Mutating a minibinder against RlpA

The target was the probable endolytic peptidoglycan transglycosylase RlpA from Actinomycetota, possibly a single domain of it: MRDIKGGRGTQKSITETTDRTIPAPGQLLDRVPNMPPLSDFERTGISFSGYTTSYGAEFHGKPTASGVIFNMYDYTSAHRTLPFGTWLLVTLNGRQVIVQVNDRGPFVPGRVLDLSQRAAEAIGLSGVRWTEFEVLVPRGG

The starting design was an 89-residue minibinder: QKFVTAEEFEEAIEKLEEAIEELKKGVTKKHLKELPPAMSRLDIYYYQFVQQGKGDNKELARKFIKLEEEFGRLFLAAAAALADDDDDQ

In silico complex, binder last:
Amino acid sequence: MRDIKGGRGTQKSITETTDRTIPAPGQLLDRVPNMPPLSDFERTGISFSGYTTSYGAEFHGKPTASGVIFNMYDYTSAHRTLPFGTWLLVTLNGRQVIVQVNDRGPFVPGRVLDLSQRAAEAIGLSGVRWTEFEVLVPRGG
Amino acid sequence: QKFVTAEEFEEAIEKLEEAIEELKKGVTKKHLKELPPAMSRLDIYYYQFVQQGKGDNKELARKFIKLEEEFGRLFLAAAAALADDDDDQ
């Protein structure tokens, strides 16, 4: 598979540098086309806050860092360090949405969370907004 | 500033190792809340290190990824355990 000079591009991504040893994509997260009810979760009381944005059409159909294909109509988010699969209750102006972390970012200093377009719409988020988000744990899981 | 040195990246990995050891010792909700913001720069440091063309240190890259996976498992396990410790029991 080395027919191409110049290799795989101008940089080695995390997935490229670890393709032999990376966590198996066989544990790919399911899509989240419907927001699960809060009653499926225990609230942990572990909350964060910070500037939150959204992303959508530009990234739709492209792989996320977790390997799942980004779907802007799913209830998902990006975070730099929270584990893939983490559920978050995100609050803005008293409105709430539940999302799953399936991607990395944002990489803009001062921003802490990116929401899918669907999730942002659910809480009325446009532009850059200060939100609070709490880690949720599935009951029994 | 333009780039993270290899030395700076190694220091960031050490901080990740410290956070993992703290998780293994048991943590409060307050302590667990503080860990992810303190760790949020590691992906930035790794990305900058790789972009600087110093990414042929595959051992550092593999070490970072394994530590990130371990941190994630321990973080979620701690969050689940602390959620079960409601204030009534």

The site combined a hydrophobic patch on the target (Ile46, Phe48, Leu82, Pro83, Val137) with the charged residues Arg80 and Arg104. The binder met it with its second and third helices. Every structure and binding outcome here was computed, and none was measured. Each mutant was compared with the reference, the best design up to that point.

Mutant 1. A79K was predicted to hinder binding. Binder Ala79, on helix 3, had lain just within reach of target Thr44, Ile46 and Val135, and with lysine the complex could not be modelled reliably. A long, charged side chain probably fitted poorly against this largely nonpolar surface.

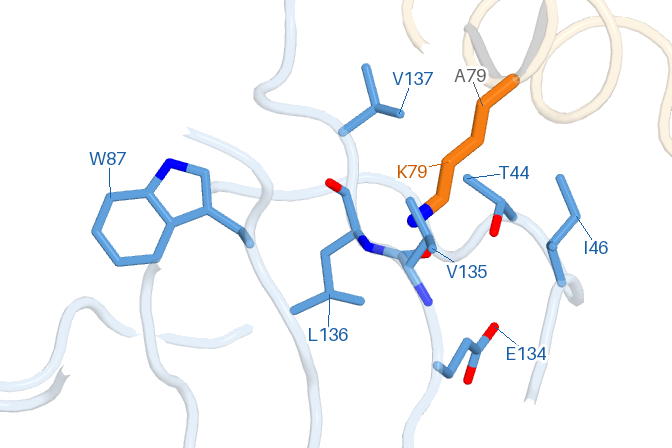
A79K (old side chain gray, new orange) is overlaid on the earlier pose, with target residues including Thr44, Ile46 and Val135 in blue. Only one of the repeated predictions is pictured each time, with dashes for its possible hydrogen bonds; some don't hold up in repeat predictions, and the text doesn't count them.

Mutant 2. F64Y/G72S was modelled as a weaker binder than the reference. On helix 3, Phe64 had made no consistent target contact, while Gly72 had grazed target Pro83. The mutant had no dependable pose. Serine may have crowded that close approach, but the mutations were not separated.

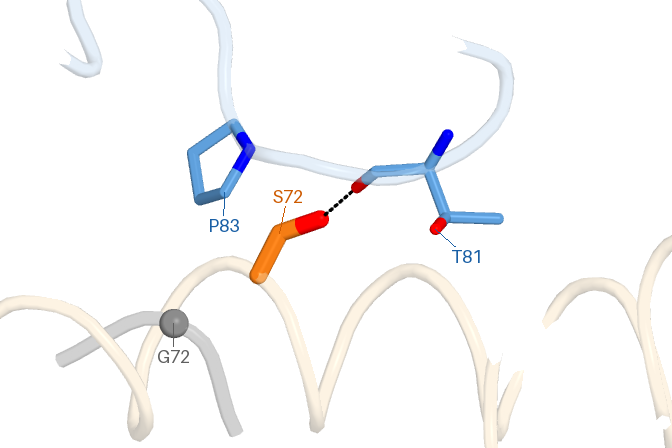
G72S is shown with target Thr81 and Pro83.

Mutant 3. With I44T/F64Y, the binder was expected to grip the target more loosely. Binder Ile44, on helix 2, had brushed target Arg80 and Phe107, and threonine offered less hydrophobic surface. The mutant's placement was uncertain, and F64Y could equally have been responsible.

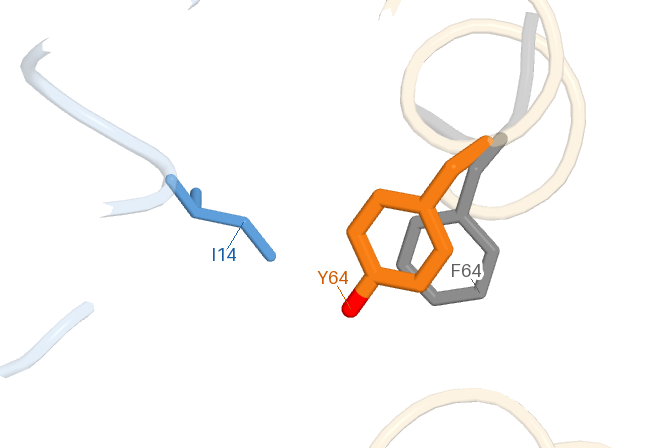
F64Y is overlaid on the earlier pose, near target Ile14.

Mutant 4. Following I44F/G72S, predicted affinity decreased. An aromatic ring replaced binder Ile44 near target Arg80 and Phe107, serine again replaced the glycine near target Pro83, and no reliable complex emerged. Either addition of bulk might have interfered.

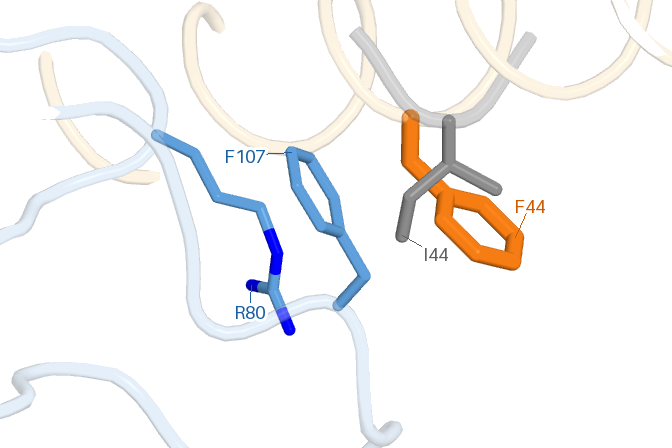
I44F is overlaid on the earlier pose, with target Arg80 and Phe107.

Mutant 5. Given D43A/D86N, computed binding rose, and this mutant became the reference. Binder Asp43, on helix 2, had rested against target Arg80 without forming a salt bridge, and alanine kept the contact in a shifted pose. Binder position 86, in a loop, had no regular target contact before or after. Alanine favors helices and is easier to bury than aspartate, but neither mutation could be credited alone.

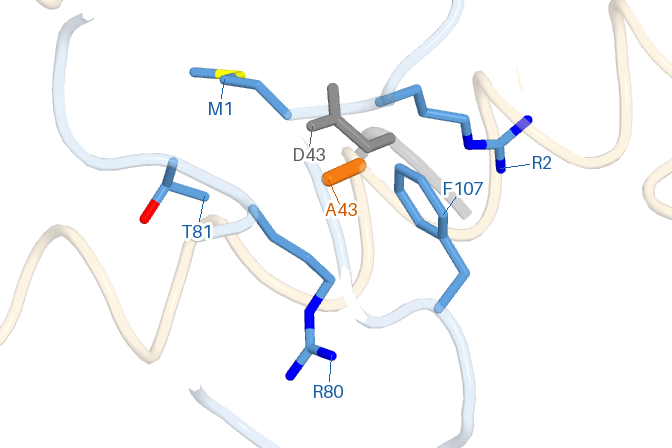
D43A is shown with target Arg80, Thr81 and Phe107, the old binder overlaid on the new pose.

Mutant 6. Y47Q/A80Q made predicted binding weaker. Glutamine at binder position 47 still met target Phe107, though without tyrosine's ring, and binder Gln80 leaned more fully on target Val137 than alanine had. The pose moved, giving binder Ser40 a backbone hydrogen bond to target Arg80 and bringing binder Ile44 onto target Pro109. However, binder Lys29 lost its hydrogen bond to the target Thr44 backbone, and binder Asp87 approached the like-charged target Glu42. These costs may have outweighed the gains.

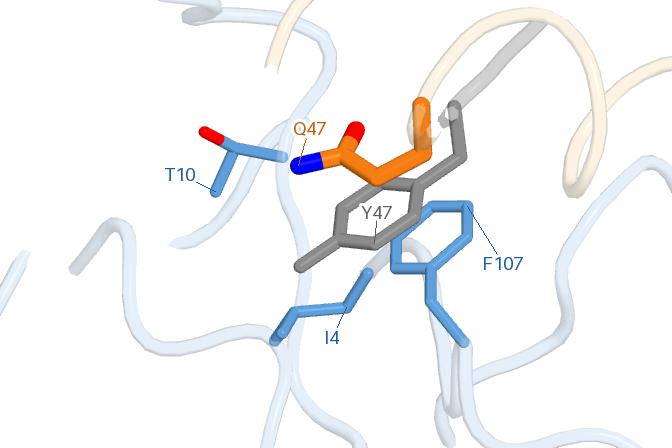
Y47Q is shown with target Ile4, Thr10 and Phe107, the old binder overlaid on the new pose.

Mutant 7. V4D/F75S was predicted to hinder binding severely. Binder Val4 lay in a loop with no lasting target contact, whereas Phe75, on helix 3, had covered target Leu82 and Pro83. The mutant could not be placed reliably. Losing the ring from this hydrophobic patch was the likelier cause, though it was not tested alone.

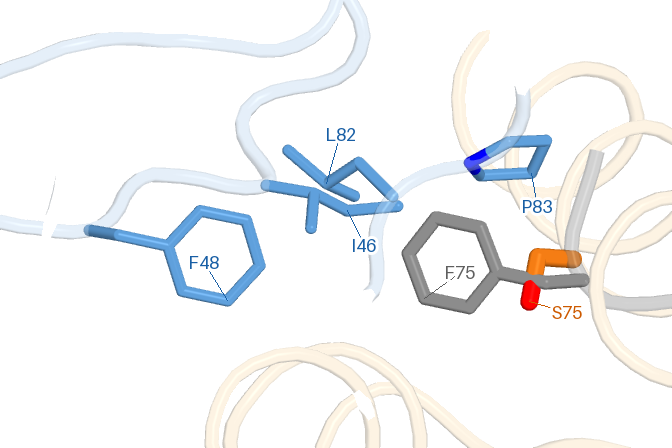
F75S is overlaid on the earlier pose, with target Ile46, Phe48, Leu82 and Pro83.

Mutant 8. P36V was modelled as a stronger binder and was carried forward. Valine kept the contacts of binder Pro36 with target Phe48 and Leu82, although the pose shifted and a backbone hydrogen bond to target Thr81 disappeared. The contacts alone did not explain the gain. Removing a proline may have steadied helix 2 while preserving a compact hydrophobic side chain.

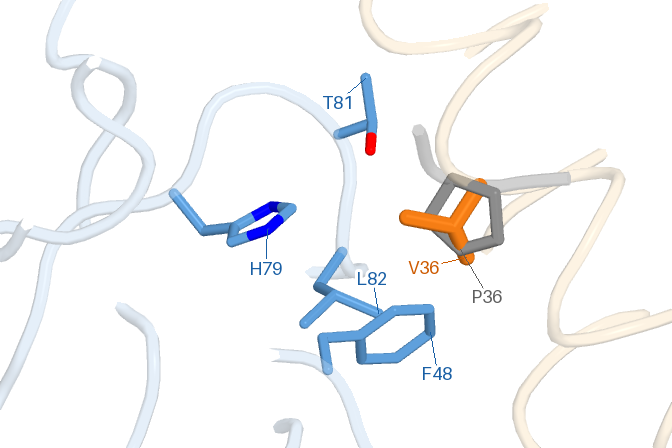
P36V is shown with target Phe48, His79, Thr81 and Leu82.

Mutant 9. With S40N, the binder was expected to hold the target less tightly. Binder Ser40 had hydrogen-bonded to target Arg80, whereas asparagine lay against that arginine and bonded through the backbone instead. The small hydroxyl side chain apparently suited the spot better.

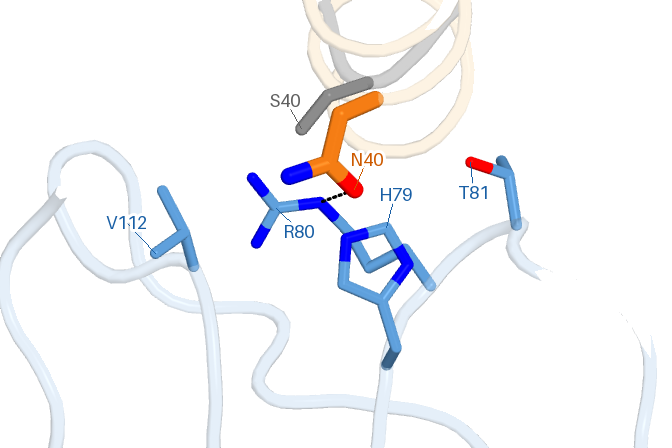
S40N is shown with target His79, Arg80 and Thr81, the old binder overlaid on the new pose.

Mutant 10. Following L32I/E68R, predicted affinity was maintained, and the reference stayed in place. Binder Ile32 met target Ile46 as leucine had. On helix 3, Glu68 had formed a salt bridge with target Arg104. Arginine sat near that like charge in a shifted pose, but paired with target Asp19 and hydrogen-bonded to the target Arg80 backbone, which plausibly compensated. Binder Leu82 also took over from Lys29 against target Ile46.

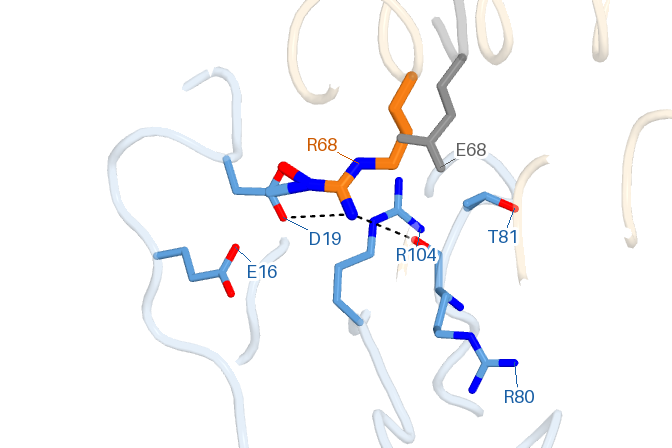
E68R is shown with target Asp19, Arg80, Thr81 and Arg104.

Mutant 11. Given S40Y/A79I, computed binding dropped sharply. A large ring replaced the binder serine bonded to target Arg80, and a branched side chain replaced the alanine skirting target Thr44, Ile46, Val135 and Val137. No credible pose was found. Both positions may have lacked room.

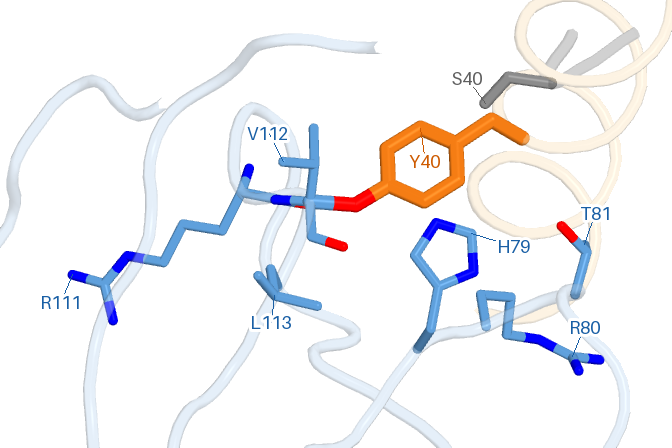
S40Y is shown with target His79, Arg80, Thr81 and Val112.

Mutant 12. F71L made predicted binding weaker. Binder Phe71, on helix 3, had only skimmed target Thr81, and leucine kept no regular target contact. The pose shifted and the salt bridge from binder Glu68 to target Arg104 was lost, suggesting that the ring helped to seat the helix.

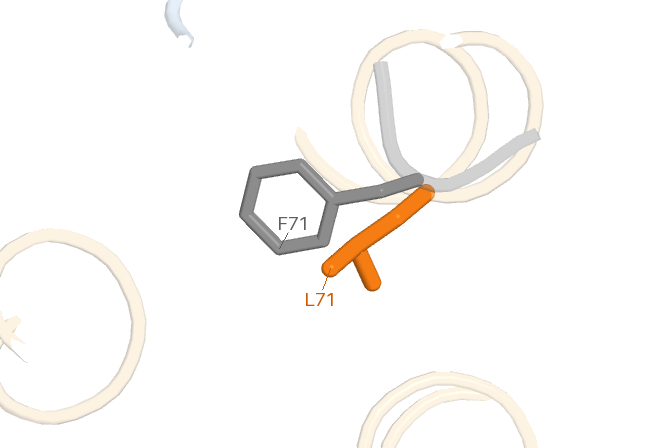
F71L is shown with the old binder overlaid on the new pose and no target residue close enough to draw.

Mutant 13. A79R was predicted to hinder binding greatly. Arginine replaced the binder alanine beside target Thr44, Ile46, Val135 and Val137, leaving no trustworthy pose. Together with the lysine and isoleucine mutants, this suggested a limit on size, probably compounded here by charge.

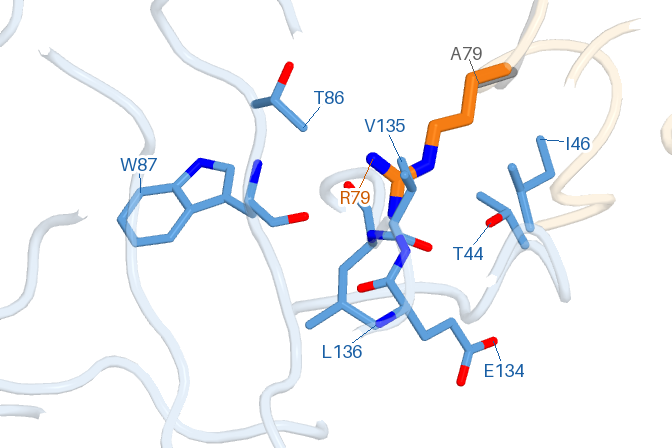
A79R is overlaid on the earlier pose, with target Thr44, Ile46, Glu134 and Val135.

Mutant 14. F75D/L76M was modelled as a far weaker binder. Binder Phe75 had rested on target Leu82, Pro83 and Val135, with Leu76 also on Pro83. The mutant's position was unresolved. A carboxylate on this nonpolar patch would be costly to bury, making F75D the likelier cause.

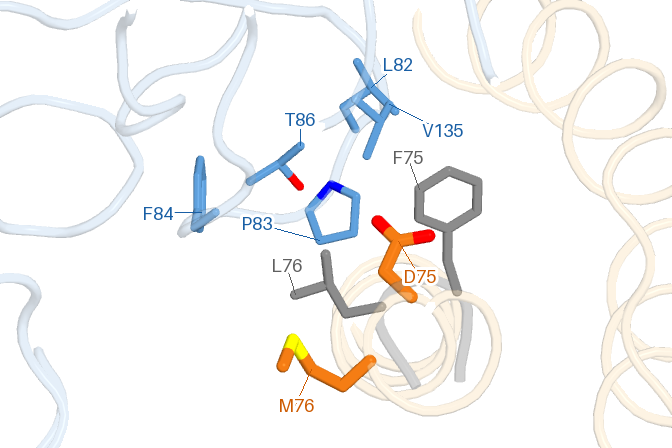
F75D/L76M is overlaid on the earlier pose, with target Leu82, Pro83, Thr86 and Val135.

Mutant 15. With K33E/L76M, the binder was expected to grip about as tightly as the reference, which was retained. Binder position 33 traded contact with target Ile46 for a hydrogen bond to the target Ser47 backbone. Binder Met76 kept target Pro83 and reached Thr21 and Ile22. In the shifted pose, binder Asn86 bonded to the target Thr44 backbone, while binder Asp87 paired with target Arg139 but neared Glu42. Methionine's apparent tolerance pointed further to F75D in mutant 14.

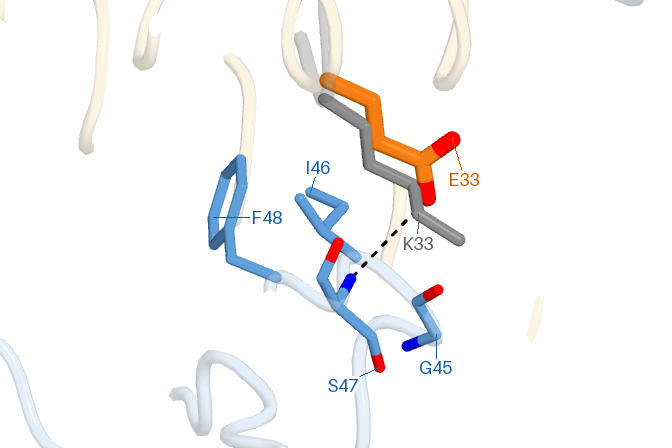
K33E is shown with target Gly45, Ile46, Ser47 and Phe48, the old binder overlaid on the new pose.

Mutant 16. Following L32M/K33W, predicted affinity decreased. Binder Met32 stayed on target Ile46, but Trp33 only glanced along target Gly45 to Phe48, where lysine had lain against Ile46. The pose moved, separating binder Lys29 from target Ile46 and binder Ala83 from target Thr44. The bulky ring may have displaced the helix, although L32M was not tested alone.

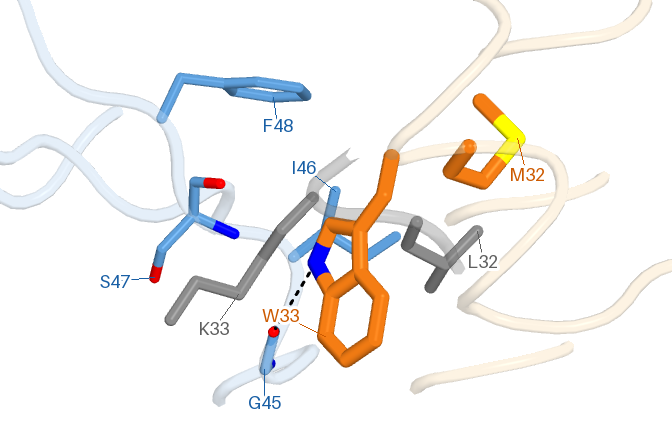
L32M/K33W is shown with target Gly45, Ile46, Ser47 and Phe48.

Mutant 17. Given S40N/E68L, computed binding dropped steeply. Binder Asn40 behaved as in mutant 9, while Leu68 lay on target Thr81 and gave up the salt bridge to Arg104. The loss exceeded that from S40N alone, implying that position 68 benefited from a charged side chain able to find a partner.

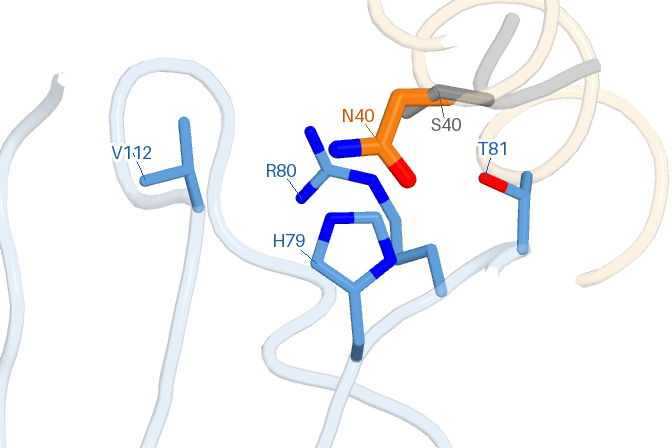
S40N is shown with target His79, Arg80, Thr81 and Val112.

Mutant 18. P37N made predicted binding stronger, and the mutant became the reference. Binder Pro37 had no persistent target contact in the previous reference, and asparagine only brushed target Phe48. As the pose shifted, binder Lys33 bonded to the target Ser47 backbone, binder Phe71 reached target Leu82, and binder Leu82 reached target Ile46. Binder Lys29 and Ala83 lost their interactions with target Thr44, and Lys33 left target Ile46. The benefit probably came indirectly, through removing another proline from helix 2.

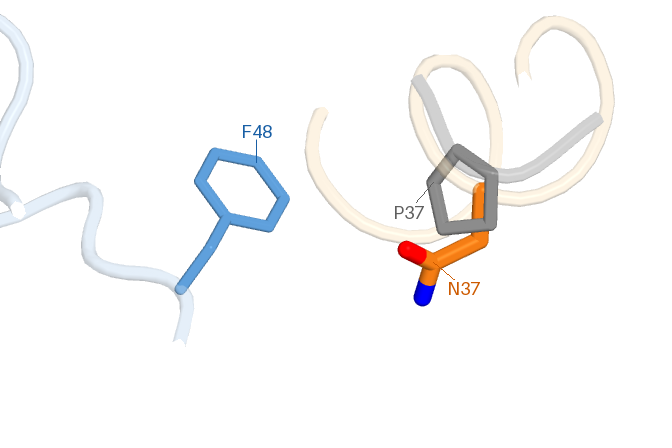
P37N is shown with target Phe48.

The best design overall carried P36V/P37N/D43A/D86N. It was predicted to bind far better than the starting design, with a confidently modelled interface: QKFVTAEEFEEAIEKLEEAIEELKKGVTKKHLKELVNAMSRLAIYYYQFVQQGKGDNKELARKFIKLEEEFGRLFLAAAAALADDNDDQ

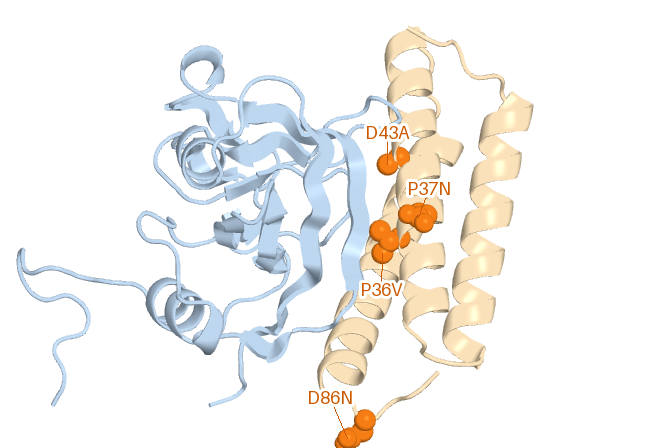
The final complex is shown with the target in pale blue, the binder in pale orange and the side chains changed from the start as orange spheres.

For this target, the predictions favored a hydrophobic center: binder Phe75 over target Leu82, Pro83, Thr86 and Val135, Phe71 against target Thr81 and Leu82, and a compact Val36 against target Phe48 and Leu82. Leucine or methionine served at binder position 76. Around target Arg80 they favored the small binder residues Ser40 and Ala43, with Ile44 and Tyr47 reaching target Pro109 and Phe107, although only position 40 was tested alone. Binder position 68 did best with a salt-bridging side chain, and lysine or glutamate at 33 could bond to the target Ser47 backbone.

The predictions disfavored proline at binder positions 36 and 37, larger side chains in place of Ser40 or Ala79, and leucine at 68 or 71. On the evidence of double mutants, they also disfavored a polar residue at 75 and tryptophan at 33.